Mutating a minibinder against a Sel1 repeat family protein

The target was a Sel1 repeat family protein from Burkholderiaceae, possibly a single domain of it. Its site was largely helical, with a nonpolar patch bordered by charged side chains.

Target sequence: MNRTETRVLVKRVAQCRDPQAALSLYEHSIAAGHKRIALLRYMDARDLSVPMTQRHHAYACAVANALSDREMEAVARQALKRSRDRQAPPGNANGP

Starting minibinder, 91 residues: MEDAEEKLIRAAMKALKKFRGNDNYSKEELKEIFKELFEEAGIDSDTADEFADDFLDFDEDHGKDSPRLDILYLIVMAFEKSLEEEKAKKQ

In silico complex, binder last:
């Protein structure tokens, strides 16, 4: 998967809440060996009710168990920020 | 709400420190941690108890997820539930 394909999928998740795009992004992260972004993509896919296989669960669990508490805090803070951004009213394009 | 987010993060980090591996934890122990996270988000104790039970029912199908991963889910879920509760009160 190239950068252009990744950007399209990120937009589909952000704008359309597309479960297949969320799954594709997570599977790309598994193949690439991603850590923190992989956890965020796993959470997105599960939030969109993507059916998860044992391989999907195993990877996410391994990452969560391997990351330090400080790294997990960073993931948690980023997850809350992403949730806040989804809840924000439209029109934040030209913030101060 | 800014205080609620920081309280959630602090509670989540405390919970993460309790889990030092994939040891068998009782459902009762997990429920109490999950309930505490909902309460730190400002959700009343009775509602937090129900939300923790609901999450445990969901988690039974994914009983292989580590507690550390479950805590990440719960932080976001508790935050979004607190926003729903706050919105309802402004009606």
């Amino acid at each position: 998967m190239n950068r252009t394909e990744t950007r399209v999928l990120v937009k589909r998740v952000a704008q359309c809440r597309d479960p297949q795009a969320a799954l594709s992004l997570y599977e790309h992260s598994i193949a690439a060996g991603h850590k923190r972004i992989a956890l965020l993509r796993y959470m997105d896919a599960r939030d969109l009710s993507v059916p998860m296989t044992q391989r999907h669960h195993a990877y996410a669990c391994a990452v969560a168990n391997a990351l330090s508490d400080r790294e997990m805090e960073a993931v948690a803070r980023q997850a809350l920020k992403r949730s806040r951004d989804r809840q924000a009213p439209p029109g934040n394009a030209n913030g101060p | 709400m800014e205080d609620a987010e920081e309280k959630l993060i602090r509670a989540a980090m405390k919970a993460l420190k309790k889990f030092r591996g994939n040891d068998n934890y009782s459902k009762e122990e997990l429920k109490e941690i999950f309930k505490e996270l909902f309460e730190e988000a400002g959700i009343d104790s009775d509602t937090a108890d129900e939300f923790a039970d609901d999450f445990l029912d969901f988690d039974e199908d994914h009983g292989k997820d580590s507690p550390r991963l479950d805590i990440l889910y719960l932080i976001v879920m508790a935050f979004e539930k607190s926003l729903e509760e706050e919105k309802a009160k402004k009606q």

All structures and binding outcomes here were computed, and none was measured.

The binder's fourth helix laid L69, L72 and Y73 against target residues including Y42, M43, A64 and V75. Its first helix contributed I9 and two glutamates, and a loop supplied D65 and S66. Each variant was made from the parent sequence, the best binder so far, and its mutations were kept only if predicted affinity increased.

Variant 1 changed L to E at position 69 and F to Y at position 79, and predicted affinity decreased. The glutamate hydrogen-bonded to target Y42 but lost leucine's contacts with target C61 and A64, while the tyrosine kept phenylalanine's partners. Placing a charge among nonpolar groups was the likelier cost.

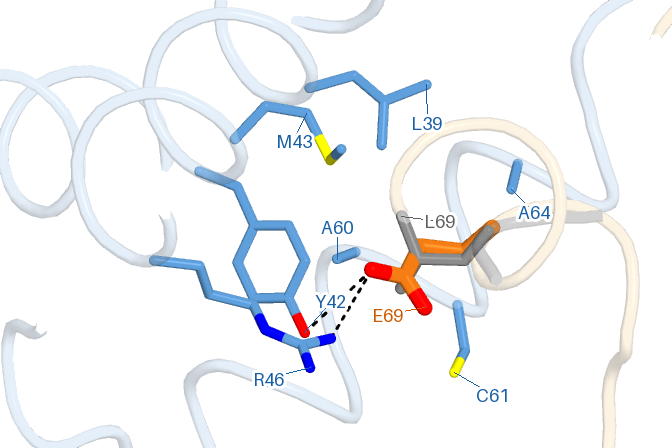
L to E at position 69, old side chain gray and new orange, with target residues including Y42, C61 and A64 in blue. Dashes in these pictures mark polar contacts in a single prediction; the text goes by what most predictions agree on, which may be fewer bonds.

With R to H at position 68 and E to P at position 80, variant 2 had much lower predicted affinity. Histidine reached target A64 and N65 but gave up arginine's hydrogen bonds to the target backbone and its salt bridge to target D69. Proline lost the polar contacts with target S83 and R86 and may have strained the fourth helix.

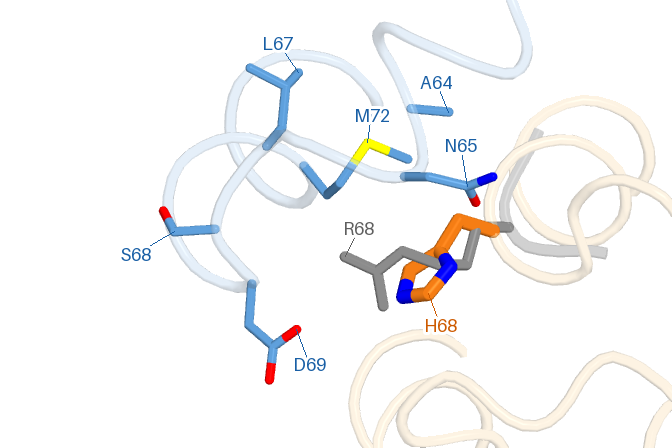
R to H at position 68, beside target A64, N65 and D69.

Variant 3 combined E to K at position 5, M to R at position 13 and L to H at position 72, and was predicted to be very harmful. No reliable complex emerged. Plausibly, lysine repelled target R84, the glutamate's former partner, and histidine was too polar for target M43 and V75.

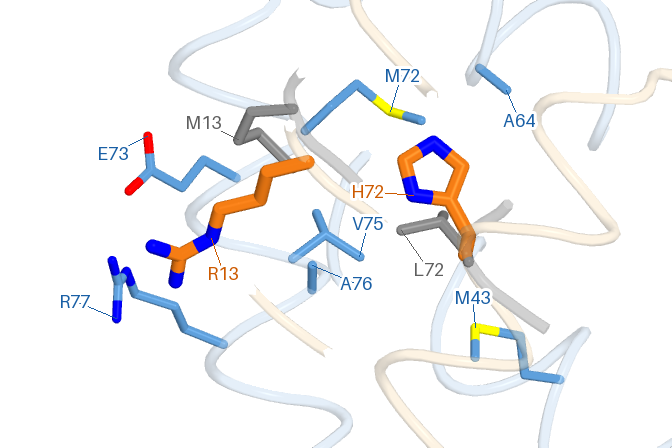
L to H at position 72 and M to R at position 13, overlaid on the parent's pose near target M43, E73 and V75.

Predicted affinity decreased sharply in variant 4, which carried E to K at position 6, L to N at position 69 and L to A at position 72. The binder could not be placed with confidence. Removing both central leucines and the acidic partner of target R77 probably left too little to hold it.

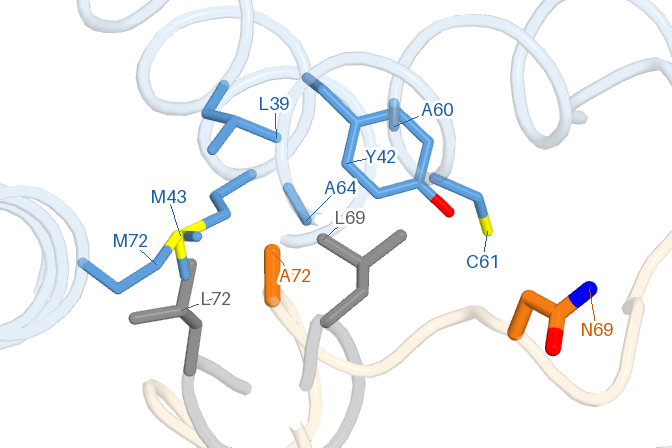
L to A at position 72 and L to N at position 69, near target Y42, M43 and A64.

Variant 5 changed I to F at position 9, F to M at position 58 and L to M at position 69, and predicted affinity was lower. Binder F9 kept isoleucine's partners, but M58 left target R46, and binder M69 traded target C61 for M43. All three stayed nonpolar, suggesting that shape also mattered.

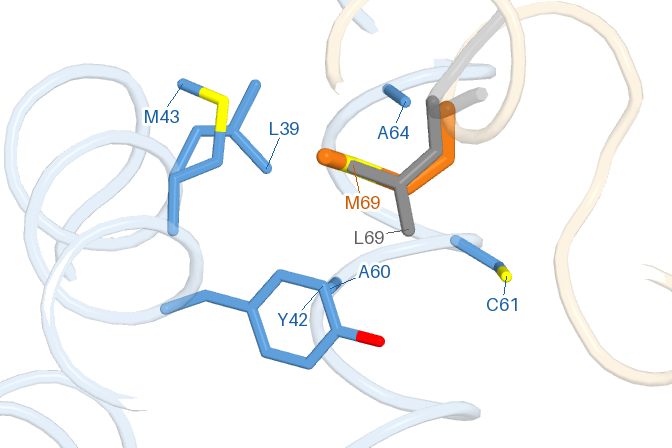
L to M at position 69, among target Y42, M43 and C61.

In variant 6, L to M at position 72, I to Q at position 75 and E to L at position 80 were predicted to be harmless, though no improvement. Methionine preserved leucine's nonpolar contacts. Glutamine swapped packing against target L80 for a hydrogen bond to the backbone of target A76, and the new leucine rested against target Q87.

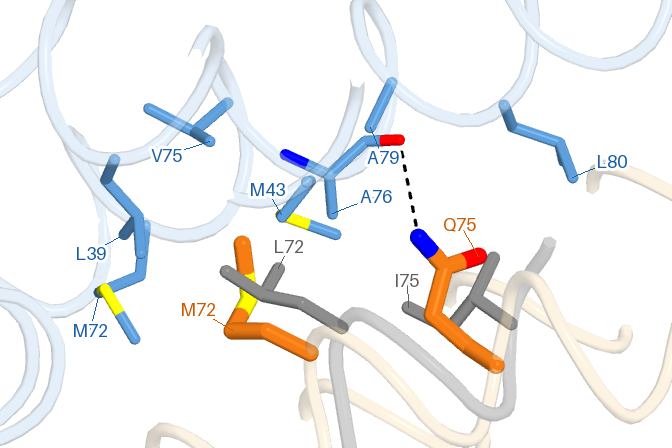
L to M at position 72 and I to Q at position 75, with target M43, A76 and L80.

Variant 7 brought I to D at position 9, D to E at position 65 and S to L at position 66, with a large decrease in predicted affinity. Aspartate paired with target R77 but sat near the like charge of target E73 and lost isoleucine's packing. Both loop residues let go of the target, and the binder shifted.

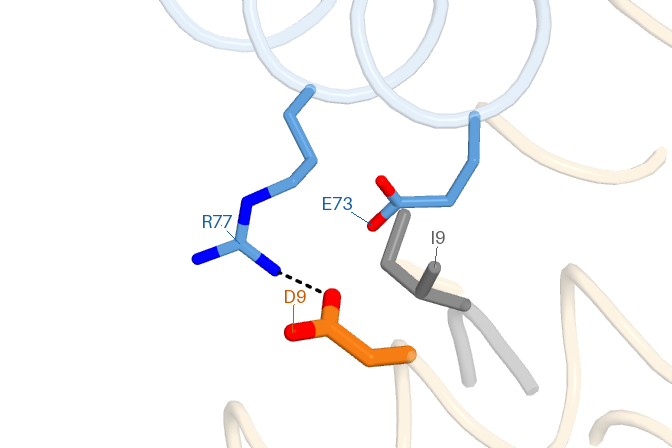
I to D at position 9 near target E73 and R77, with the old binder overlaid on the new pose.

For variant 8, E to D at position 5, I to G at position 9 and R to M at position 68 were predicted to be strongly harmful. No dependable binding arrangement was found. Glycine has no side chain to pack and methionine cannot form a salt bridge with target D69, so both contacting helices may have loosened.

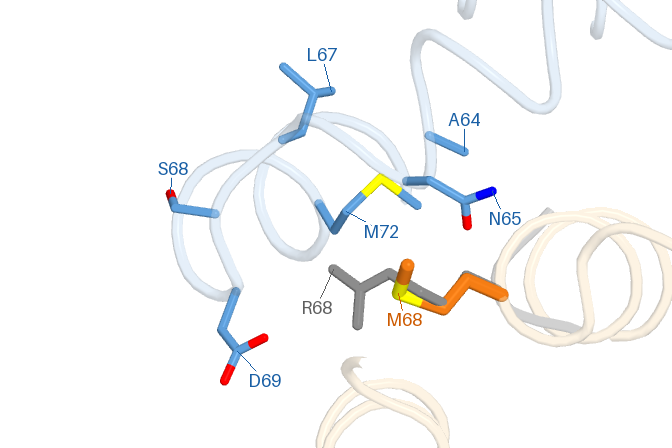
R to M at position 68, beside target A64, L67 and D69.

Variant 9 changed E to Q at position 5 and M to L at position 13, and predicted affinity decreased. Leucine still lay against target E73, but neutral glutamine lost the salt bridge to target R84, and binder I9 slipped from target E73 and A76. That charge pair may have helped seat the first helix.

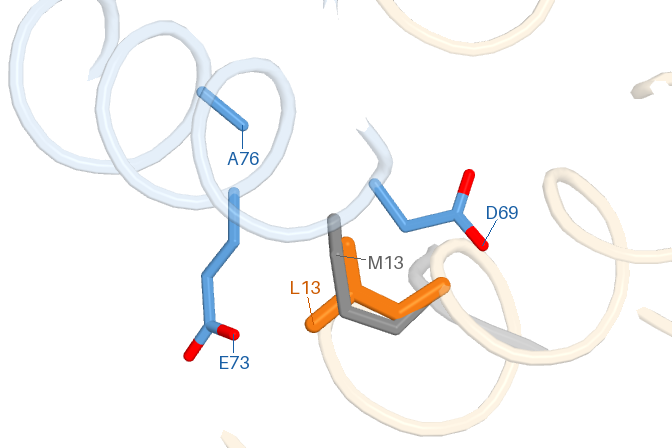
M to L at position 13, near target D69, E73 and A76.

M to A at position 13 and Y to V at position 73 left predicted affinity about unchanged in variant 10. Alanine only grazed target E73, and valine kept target M43 and R46 but lost Y42. New packing by binder L72, I75 and V76 may have compensated.

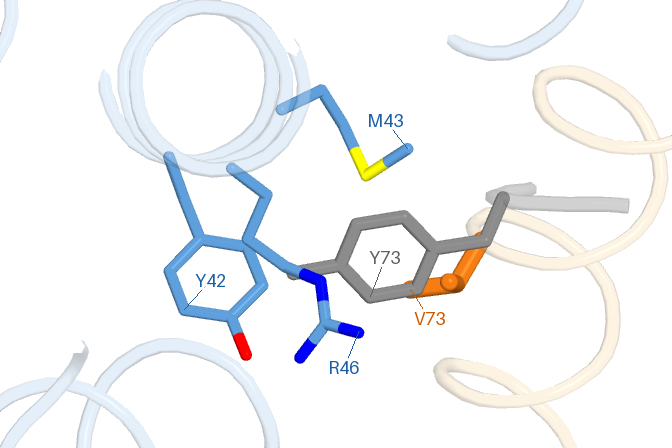
Y to V at position 73, with target Y42, M43 and R46.

Variant 11 changed M to N at position 1, H to F at position 62 and E to N at position 80. Predicted affinity increased, and it became the parent sequence. Glutamate had sat near the like charge of target D47, whereas asparagine hydrogen-bonded to target D47, S83 and Q87, at the price of a salt bridge to target R86. Phenylalanine settled against target R46 and H57, which histidine had only brushed. Either could have contributed, while position 1 made no lasting contact.

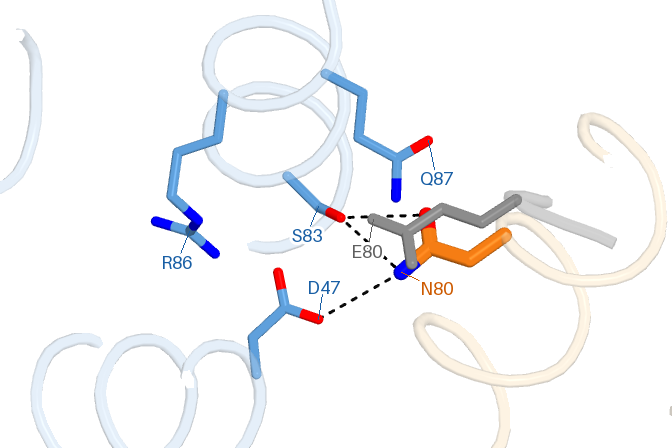
E to N at position 80, among target D47, S83, R86 and Q87.

In variant 12, E to Q at position 6, L to P at position 69 and F to Q at position 79 were predicted to be roughly neutral. Proline kept target A60 and C61, perhaps tolerated because it lay near the start of its helix. Salt bridges to target R77 and D69 disappeared, possibly offset by binder Q79 hydrogen-bonding to target R84 and binder D70 pairing with target R46.

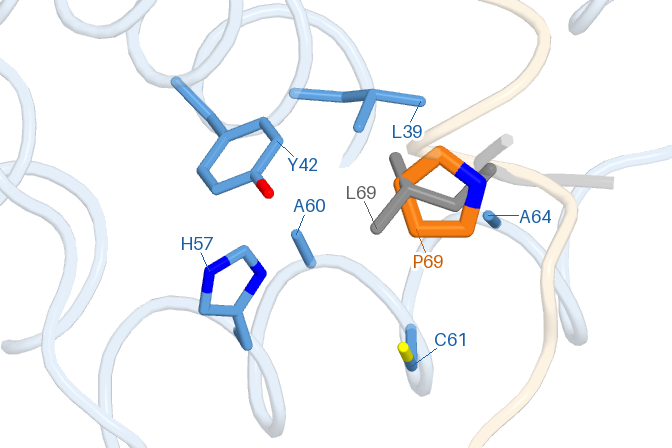
L to P at position 69, near target Y42, A60 and C61.

Variant 13 carried E to I at position 6, L to W at position 69 and N to T at position 80, and predicted affinity was far lower. No trustworthy complex was obtained. Tryptophan may have overfilled the space by target Y42 and A64, although the other mutations also replaced residues making polar contacts.

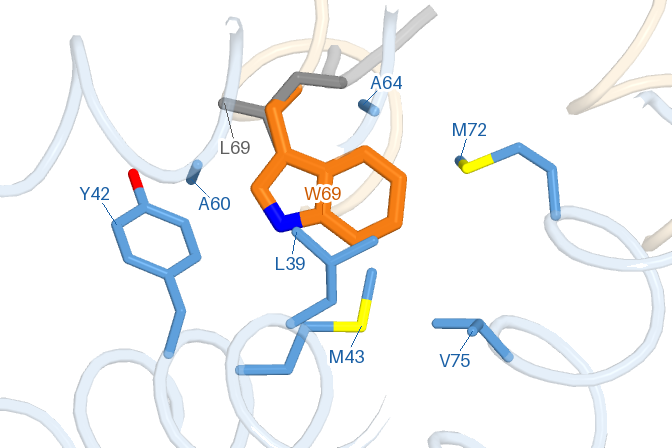
L to W at position 69, among target Y42, M43 and A64.

L to V at position 16, F to A at position 58 and I to T at position 75 were together predicted to be helpful, making variant 14 the parent sequence. Valine withdrew from target M72, threonine scarcely reached target L80, and position 58 had no stable contact before or after. Binder M13 gained target M72 and binder R68 gained target A64, but the contacts did not clearly explain the improvement.

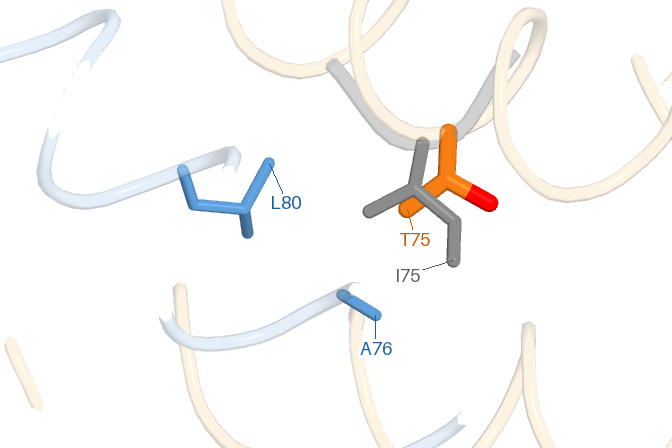
I to T at position 75, beside target A76 and L80.

Variant 15 changed I to E at position 9, D to Q at position 61 and S to L at position 66, and predicted affinity decreased greatly. The binder's placement became uncertain. As in variant 7, an acid near target E73 and the removal of serine's hydrogen bond to target N65 were plausible causes.

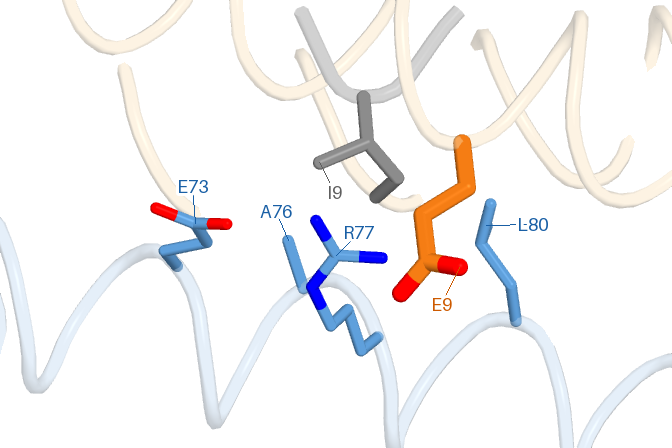
I to E at position 9, overlaid on the parent's pose near target E73, A76, R77 and L80.

With D to E at position 59 and Y to R at position 73, variant 16 had higher predicted affinity and became the parent sequence. Glutamate maintained the salt bridge to target R46. Arginine lay against target Y42 and M43, though close to the positive R46 that tyrosine had touched. Binder D61 now also paired with target R46, so the loop's acids may have offset the repulsion.

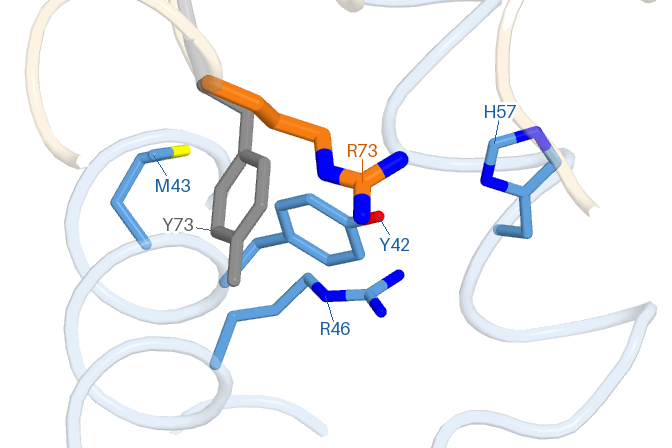
Y to R at position 73, with target Y42, M43 and R46.

In variant 17, I to A at position 9, R to V at position 73 and K to R at position 87 were predicted to be harmful. Alanine no longer reached target E73 or L80, valine lost target Y42, and binder D61 released target R46. A new hydrogen bond from binder R87 to target Q87 apparently could not compensate.

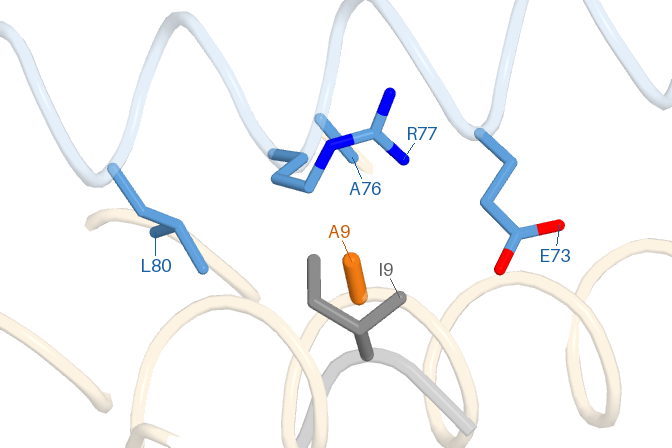
I to A at position 9, near target E73, A76, R77 and L80.

Variant 18 changed A to F at position 12 and F to M at position 34, and predicted affinity stayed about level. Binder F12 added packing against target M72 and A76, while position 34 remained off the interface. Contacts lost by binder M13, L69 and F79 may have cancelled any gain.

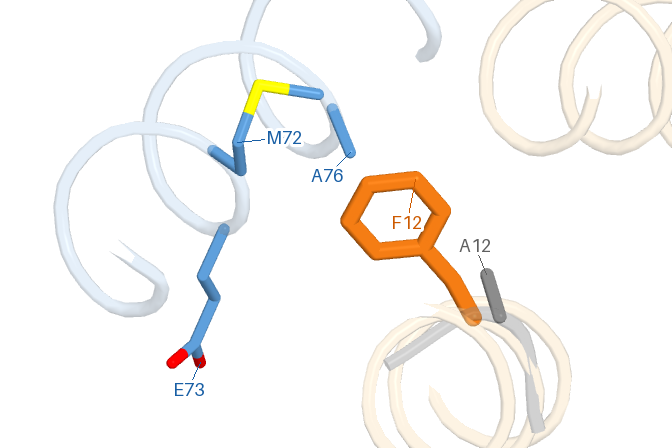
A to F at position 12, beside target M72, E73 and A76.

The best design was variant 16, which accumulated the mutations of variants 11, 14 and 16. Its interface was confidently modelled, and its predicted affinity was far higher than at the start.

Final sequence: NEDAEEKLIRAAMKAVKKFRGNDNYSKEELKEIFKELFEEAGIDSDTADEFADDFLDAEEDFGKDSPRLDILRLTVMAFNKSLEEEKAKKQ

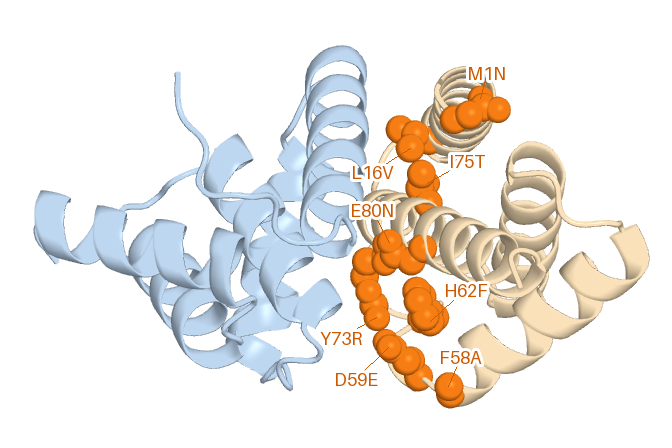
The final complex, with the target pale blue, the binder pale orange and side chains differing from the start as orange spheres.

Because mutations always came in groups, preferences at single positions remained inferences. The predictions favored a nonpolar core of binder I9 against target A76 and L80, binder L69 against target Y42 and A64, and binder L72 against target M43 and V75. Proline at 69 and methionine at 72 were tolerated.

Around that core, they favored binder E5 facing target R84, binder S66 bonding to target N65, and binder R68 reaching the target backbone and D69. They also favored acids at binder positions 59 and 61 near target R46, accompanied by binder F62 and R73, and neutral asparagine at 80 beside target D47 and S83. The changes to avoid, by these predictions, were acidic or very small residues at binder position 9, polar or very bulky ones at 69, polar or small ones at 72, and replacement of the arginine at 68.